# Side-chain replacements in a nanobody against a hemerythrin family protein

The target was a hemerythrin family protein from Betaproteobacteria.

Target sequence: MSMMEWNDNLVLGHSRIDADHKRLVGLINQLSDAMAGGKGKNVCGHVLDELIAYTRTHFAMEEQLMATHRYARALDHKTEHAKLVEEVLDFKSKYDAGTVTLSVSLLRFLVEWLTHHILESDKDLAQAIPPG

Starting nanobody, numbered sequentially: QVQLQESGGGLVQAGGSLRLSCAASGYTFSDLTFGWYRQAPGKEREFVAAIFWGDKTLYADSVKGRFTISRDNAKNTVYLQMNSLKPEDTAVYYCAASRPSRSLKEYWGQGTQVTVSS

Modelled complex:
Amino acid sequence: MSMMEWNDNLVLGHSRIDADHKRLVGLINQLSDAMAGGKGKNVCGHVLDELIAYTRTHFAMEEQLMATHRYARALDHKTEHAKLVEEVLDFKSKYDAGTVTLSVSLLRFLVEWLTHHILESDKDLAQAIPPG
Amino acid sequence: QVQLQESGGGLVQAGGSLRLSCAASGYTFSDLTFGWYRQAPGKEREFVAAIFWGDKTLYADSVKGRFTISRDNAKNTVYLQMNSLKPEDTAVYYCAASRPSRSLKEYWGQGTQVTVSS
Repeated sequence: MSMMEWNDNLVLGHSRIDADHKRLVGLINQLSDAMAGGKGKNVCGHVLDELIAYTRTHFAMEEQLMATHRYARALDHKTEHAKLVEEVLDFKSKYDAGTVTLSVSLLRFLVEWLTHHILESDKDLAQAIPPG
Repeated sequence: QVQLQESGGGLVQAGGSLRLSCAASGYTFSDLTFGWYRQAPGKEREFVAAIFWGDKTLYADSVKGRFTISRDNAKNTVYLQMNSLKPEDTAVYYCAASRPSRSLKEYWGQGTQVTVSS
């Protein structure tokens, strides 16, 4: 059972953004599978690292689109990106230190954050720029 | 502000069953996401089961088919039904909850001991 299912409601109509979002959904599901499988700290940590790295790459791509097209709400959108990165890096630091473990709170946070970000901030961005 | 209290732990023979309860207060119960975790002495705490809004569930592979998580919104209580218990299920079981927010805050109970004798 997938923690987060890709579906038509998440499609924004920008090919690059949609491809990245689909990949992020897949990485969240890999994290869920690792947790359910009882994978060791190093394996789960590597999945979390991959998710963080891809998220940062995806955000950099969106921020470049915002700059190229002089998107009016770029500052608010970039602030939203920075807050997520701060939260997940803080979690990873604690995870590496052994003070937290993978939990349902992280999975719920990621699913809720990504769904809201796609359907609100990224939808607005995608509507303001040419299809990719 | 979310307060959790586990109960229902105890000593049980291998192959037996036990039902854990987690009573929640201090927030709208139906909006909470709940998880059960366990920790044996000298081992890391591990995930057991979770229930999200809409009653979507997730189980650790080691308990799938034997354990069932459920909730009763009228009693503000989450349950973990544990069947076909094995000695390796011996642990302190913790209930945890999270609110529908864009933060990683978790709320934890005090834990309840489950001991499975061979």

All structures and binding changes were computed, and none was confirmed by measurement.

## Design 1: Leu58→Ile, Ser98→Tyr, Lys105→Val

In the starting nanobody, the first template, Leu58 rested against target Met3 and Ala36, while Ser98 touched target Ser105 and Lys105 grazed it. With these replacements, predicted binding fell sharply. No reliable pose emerged to explain why.

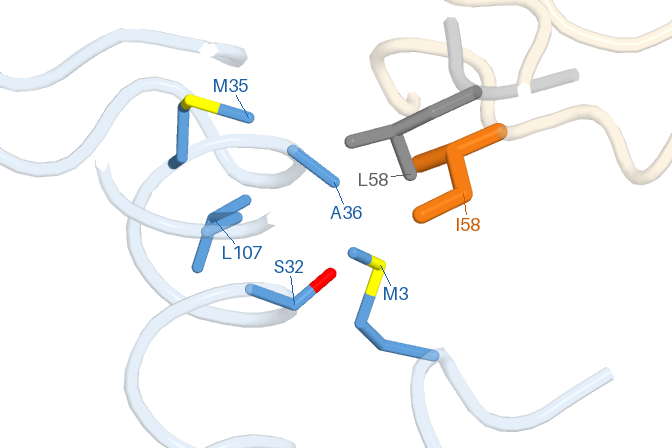
Leu58→Ile near target Met3 and Ala36, with the old side chain gray, the new one orange and target residues blue. In every panel, a dashed line is a polar contact in that particular model; a bond that most other predictions lack is treated as absent in the text.

## Design 2: Leu58→Glu, Ser101→Glu, Leu104→Tyr

Binder Leu58 touched target Met3 and Ala36, Ser101 brushed target Glu112, and Leu104 lay against target Phe91, Leu106 and Phe109. Applied to the template, the replacements strongly disfavored modelled binding. No dependable complex formed, perhaps because two hydrophobic contacts were altered together.

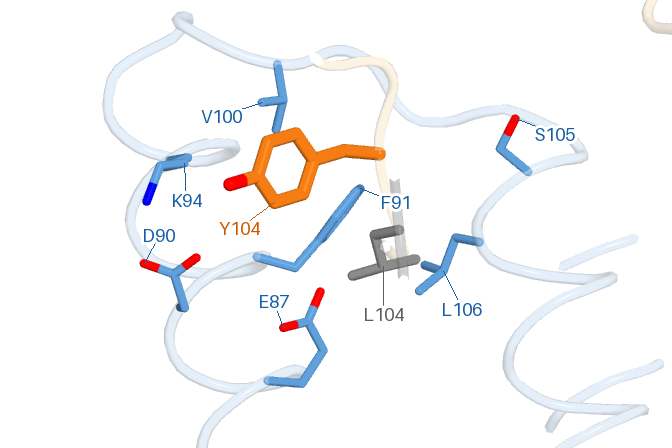
Leu104→Tyr near target Phe91 and Leu106.

## Design 3: Phe52→Asn, Ser98→Tyr, Ser101→Gly

Binder Phe52 contacted target Met3 and Val104, while the serines lay beside target Ser105 and Glu112, respectively. This design was expected to bind far more weakly than the template. Its placement was uncertain, leaving lost aromatic packing as only one possible cause.

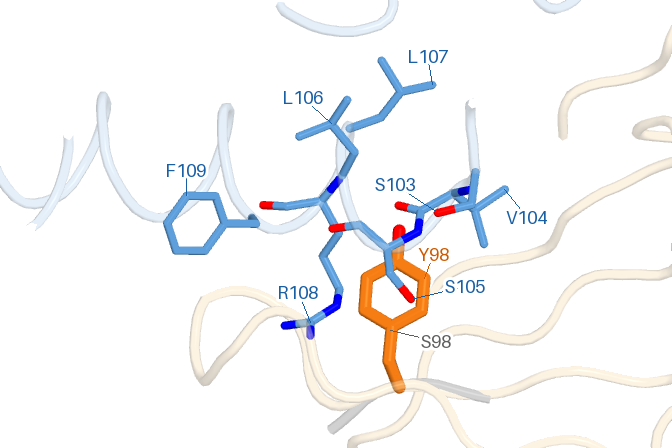
Ser98→Tyr, overlaid on the template's pose, near target Ser105 and Arg108.

## Design 4: Trp53→Phe, Ser103→Ala

Binder Trp53 leaned on target Glu112, and binder Ser103 grazed target Phe109. The modelled complex was about as tight as the template's, and neither replacement was kept. Phe53 had no stable contact and Ala103 only faint ones, suggesting that the tryptophan contact and serine hydroxyl contributed little.

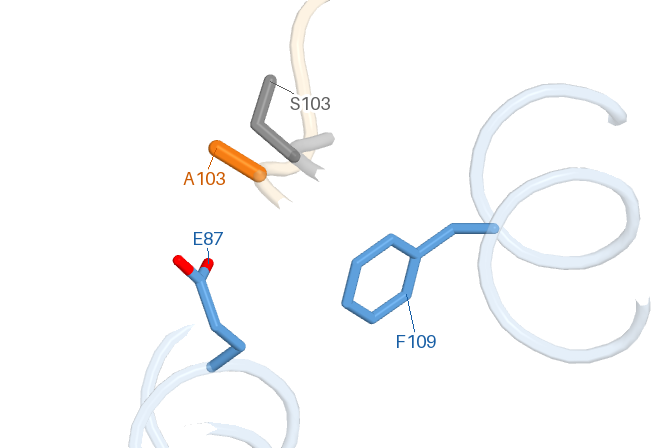
Ser103→Ala near target Glu87 and Phe109.

## Design 5: Lys56→Val

Lys56, in CDR2, hydrogen-bonded to the backbone of target Ser2 and Met3. With valine there, predicted binding dropped steeply. The nanobody adopted a different pose, with Val56 against target Met4, Leu10 and Thr115, so the loss could not simply be assigned to the missing bonds.

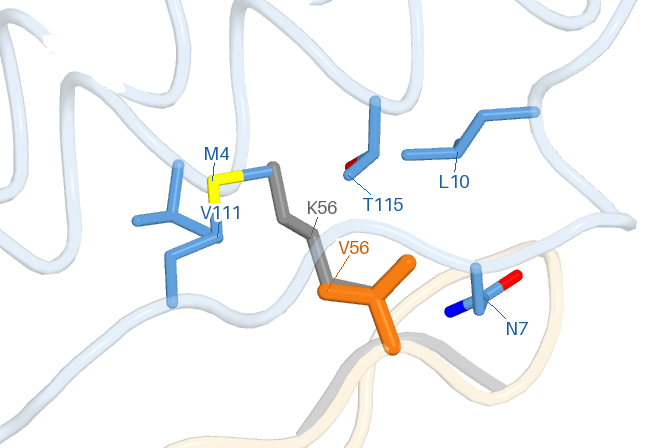
Lys56→Val near target Met4, Leu10 and Thr115, with the template overlaid on the new pose.

## Design 6: Ser98→Asp

Ser98, in CDR3, sat against target Ser105. Aspartate favored predicted binding, and this design became the template. Asp98 hydrogen-bonded to target Ser105 and formed a salt bridge with target Arg108, so a short, negative side chain apparently suited both neighbors. Binder Glu44 also gained a hydrogen bond to the backbone of target Lys41.

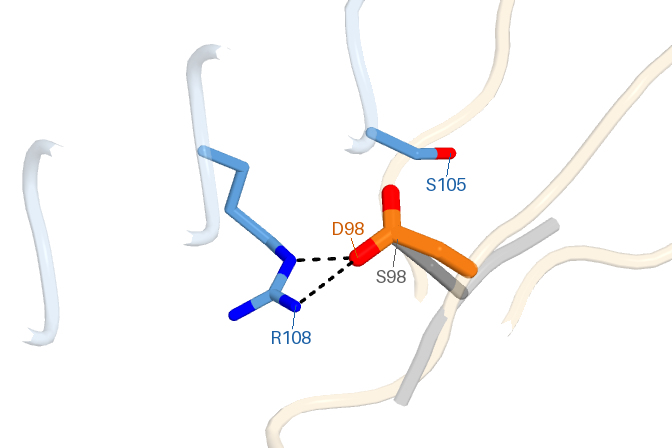
Ser98→Asp beside target Ser105 and Arg108.

## Design 7: Lys56→Ser, Asp98→Leu

Binder Lys56 contacted the target's first three residues, and Asp98 engaged target Ser105 and Arg108. Much weaker binding than the template's was expected. Ser56 had no lasting contact, while Leu98 touched both of the aspartate's partners without bonding to either, which plausibly contributed.

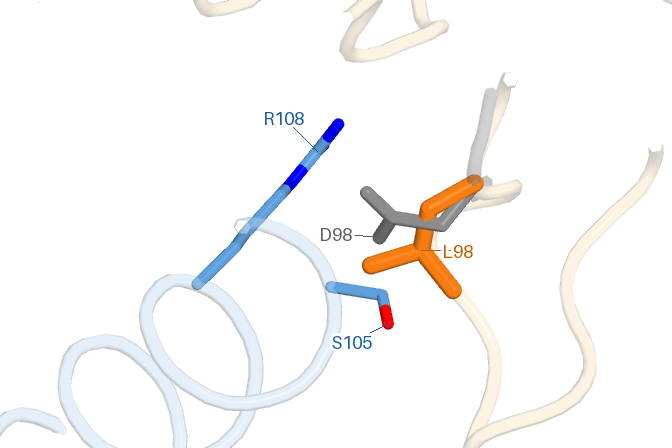
Asp98→Leu beside target Ser105 and Arg108.

## Design 8: Lys56→Glu, Ser101→Arg

Binder Lys56 held the target's N-terminus, while Ser101 skimmed target Arg108, Phe109 and Glu112. The complex was predicted to be tighter, and both replacements entered the template.

Glu56 made no stable contact, so the lysine's bonds were apparently dispensable here. The backbone of Arg101 hydrogen-bonded to target Glu112, and binder Arg102 settled against target Phe109 and Trp113. Better CDR3 seating may have helped, although neither replacement was tested alone.

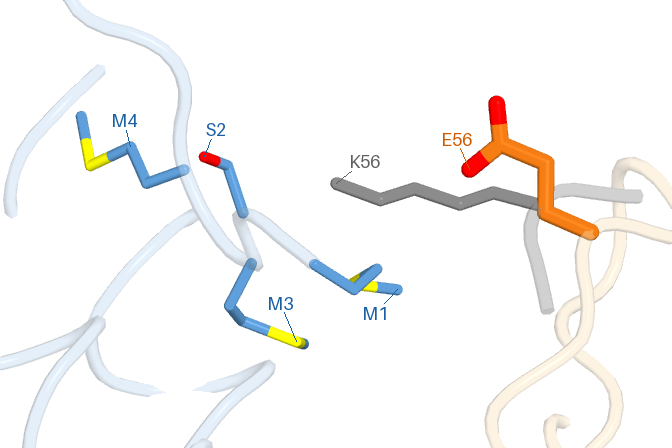
Lys56→Glu near target Met1, Ser2 and Met3.

## Design 9: Phe34→Val, Pro100→Ser, Lys105→Phe

Binder Phe34 had no consistent target contact, Pro100 grazed target Glu112, and Lys105 scarcely reached target Ser105. Predicted binding rose, and all three replacements joined the template.

Phe105 nestled against target Phe91, Lys94 and Val100, and binder Arg101 gained a salt bridge with target Glu112. Val34 found no partner, and Ser100 only brushed target Arg108. The new ring covering nonpolar surface was a plausible cause, though its effect was not isolated.

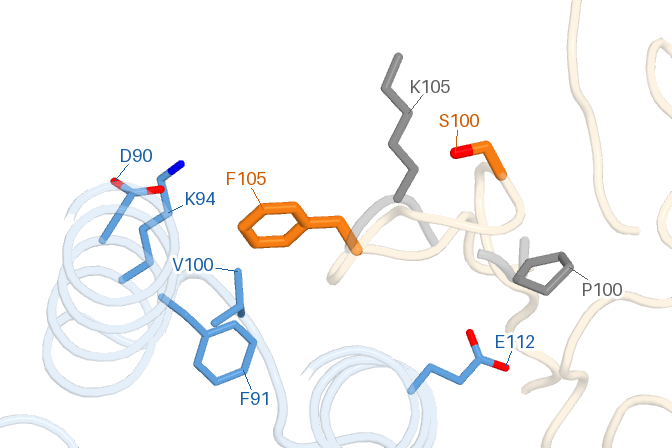
Lys105→Phe and Pro100→Ser with target Phe91, Lys94, Val100 and Glu112.

## Design 10: Ser103→Glu, Leu104→Tyr

The backbone of binder Ser103 hydrogen-bonded to target Arg108, and Leu104 sat among target Glu87, Phe91, Leu106 and Phe109. The pair strongly disfavored computed binding.

Tyr104 shifted to target Phe91 and Val100, binder Phe105 lost its packing, and Glu103 lay near the like-charged target Glu87. Both repulsion and the larger ring may have disturbed the loop.

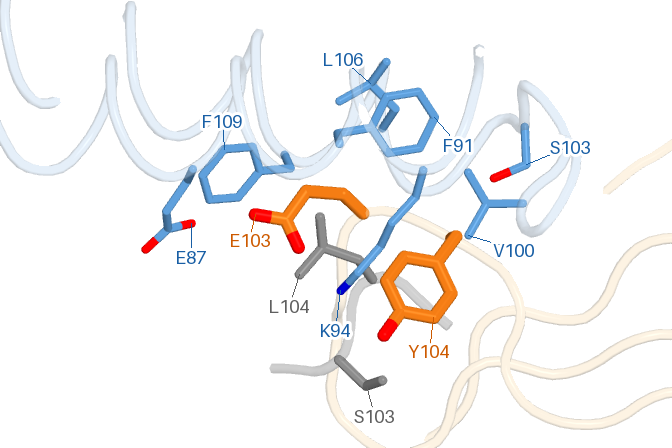
Leu104→Tyr and Ser103→Glu near target Glu87, Phe91 and Val100, with the template overlaid on the new pose.

## Design 11: Asp98→Ser, Glu106→Lys

Binder Asp98 bonded to target Ser105 and Arg108, and Glu106 to target Ser103. This design was expected to bind far less tightly than the template. No trustworthy pose was found, but removing both carboxylates probably sacrificed useful polar contacts.

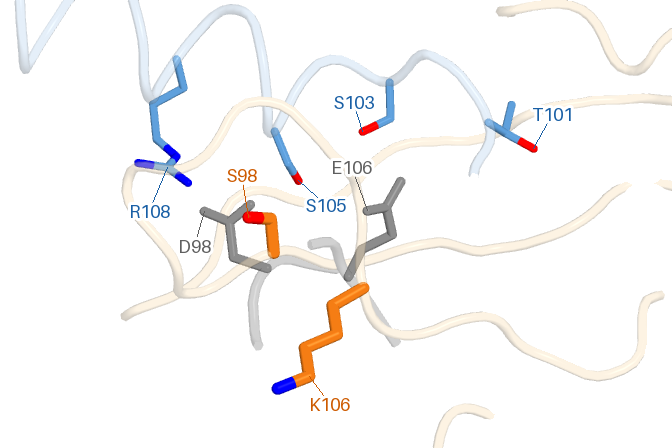
Asp98→Ser and Glu106→Lys, overlaid on the template's pose, near target Ser103, Ser105 and Arg108.

## Design 12: Leu104→Phe

Binder Leu104 occupied the site lined by target Glu87, Phe91, Leu106 and Phe109. With phenylalanine, the modelled complex was much looser. Phe104 lay against target Val100 instead, and binder Phe105 lost target Phe91 and Lys94. As with tyrosine, the ring apparently fitted poorly, suggesting that shape mattered beyond hydrophobicity.

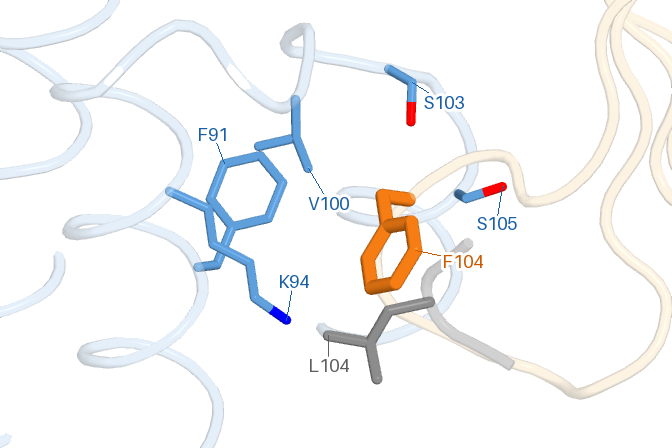
Leu104→Phe near target Phe91 and Val100, with the template overlaid on the new pose.

## Design 13: Asp98→Tyr

Binder Asp98 hydrogen-bonded to target Ser105 and paired with target Arg108. With tyrosine, predicted binding fell sharply. Tyr98 touched both residues and target Phe109 but made neither polar interaction, and binder Phe105 lost its packing. As with leucine, bulk seemed a poor substitute for charge.

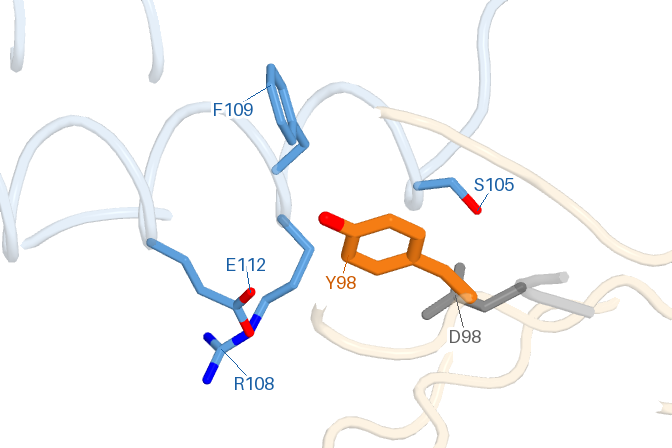
Asp98→Tyr beside target Ser105, Arg108 and Phe109.

## Design 14: Thr33→Ile, Arg99→Pro, Arg102→Tyr

Binder Thr33, in CDR1, touched target Val104, Arg99 had no regular partner, and Arg102 skimmed target Arg108 and Phe109. Applied to the template, the replacements disfavored predicted binding.

Ile33 met target Arg108 instead, Pro99 and Tyr102 offered little contact, and binder Phe105 lost target Phe91. Proline may have reshaped CDR3, but the three effects could not be separated.

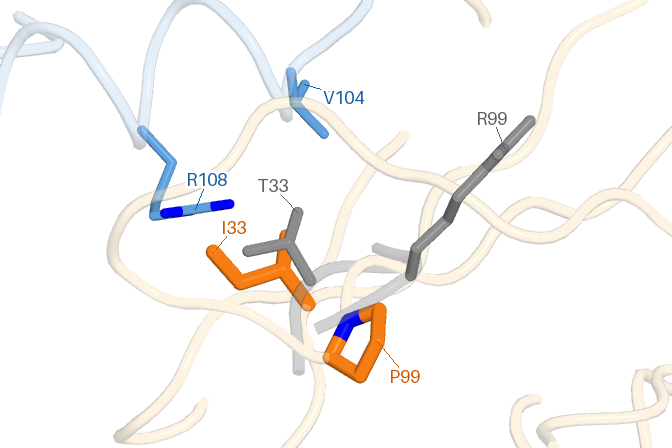
Thr33→Ile and Arg99→Pro with target Val104 and Arg108.

## Design 15: Ser103→Gly

Binder Ser103 hydrogen-bonded through its backbone to target Arg108. The glycine design was expected to bind much more weakly than the template. It gave no reliable pose. Since alanine had been tolerated in design 4, added loop flexibility seemed a likelier cause than the missing hydroxyl.

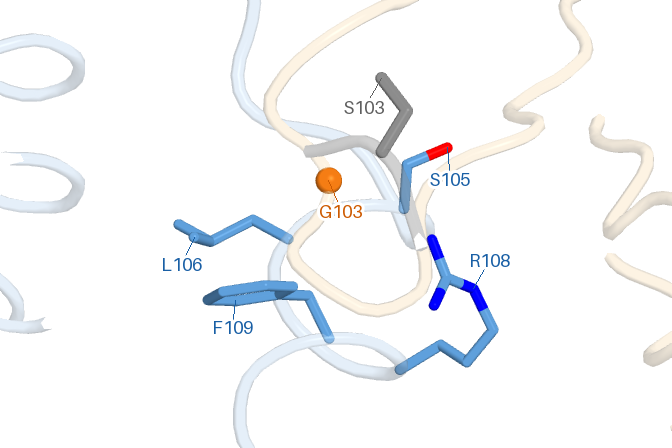
Ser103→Gly, overlaid on the template's pose, near target Arg108 and Phe109.

## Design 16: Thr33→Lys, Ser100→Thr

Binder Thr33 rested on target Val104, and Ser100 grazed target Arg108. The predicted complex was far looser than the template's. The pose changed, with Lys33 hydrogen-bonding to target His46 and Thr100 lacking a steady partner. A long, positive side chain may have been unwelcome near target Arg108.

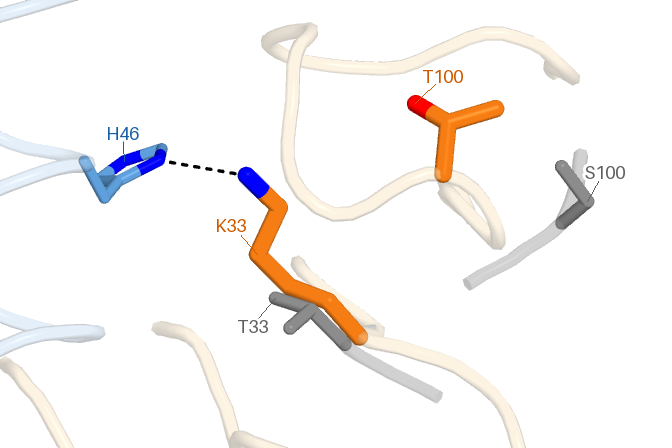
Thr33→Lys and Ser100→Thr with target His46, with the template overlaid on the new pose.

## Design 17: Ala50→Gly, Ser100→Ile, Arg102→Lys

Binder Ala50 contacted target Val104, while Ser100 and Arg102 lightly touched target Arg108, the latter also target Phe109. Computed binding went down.

Gly50 hardly reached target Val104, and Ile100 made no stable contact. Lys102 lay against target Glu112, which lost its salt bridge with binder Arg101. Either the thinner packing or the lost bridge could have mattered.

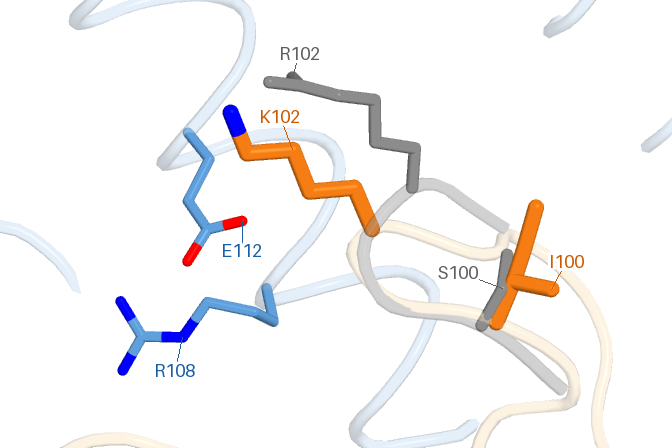
Arg102→Lys and Ser100→Ile near target Arg108 and Glu112.

## The final design and the target's preferences

Design 9 was the best overall, with predicted binding far better than the starting nanobody's and a confidently modelled interface. It carried Phe34→Val, Lys56→Glu, Ser98→Asp, Pro100→Ser, Ser101→Arg and Lys105→Phe.

Final sequence: QVQLQESGGGLVQAGGSLRLSCAASGYTFSDLTVGWYRQAPGKEREFVAAIFWGDETLYADSVKGRFTISRDNAKNTVYLQMNSLKPEDTAVYYCAADRSRRSLFEYWGQGTQVTVSS

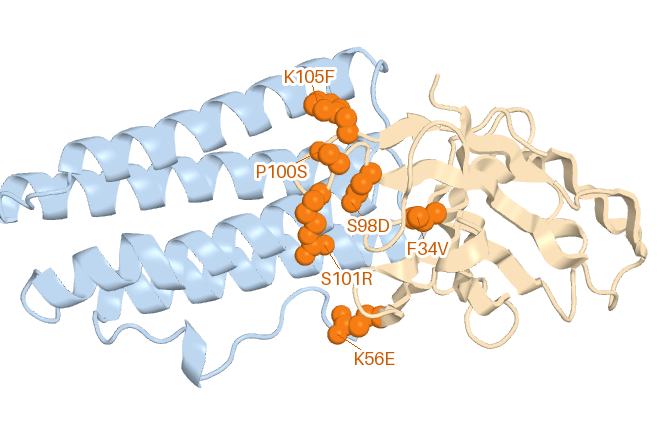
The final complex, with the target pale blue, the binder pale orange and side chains differing from the start as orange spheres.

The predictions favored a CDR3 combining complementary charges with well-fitted hydrophobic groups. Binder Asp98, facing target Ser105 and Arg108, was the only gain traced to a single replacement. Binder Arg101 paired with target Glu112, and Glu106 bonded to target Ser103. Leucine at binder position 104 suited target Phe91, Leu106 and Phe109, while an aromatic ring at 105 covered the adjoining patch around target Val100. Outside CDR3, binder Thr33, Tyr37, Phe47, Ala50 and Phe52 surrounded target Val104 with small and aromatic side chains.

The predictions disfavored binders with aromatic rings at 104, bulky uncharged residues at 98, glycine at 103 or valine at 56. Designs replacing binder Thr33, Ala50, Phe52, Leu58 or Glu106 also fared worse, though always with other changes present, so the case for keeping those residues was more tentative.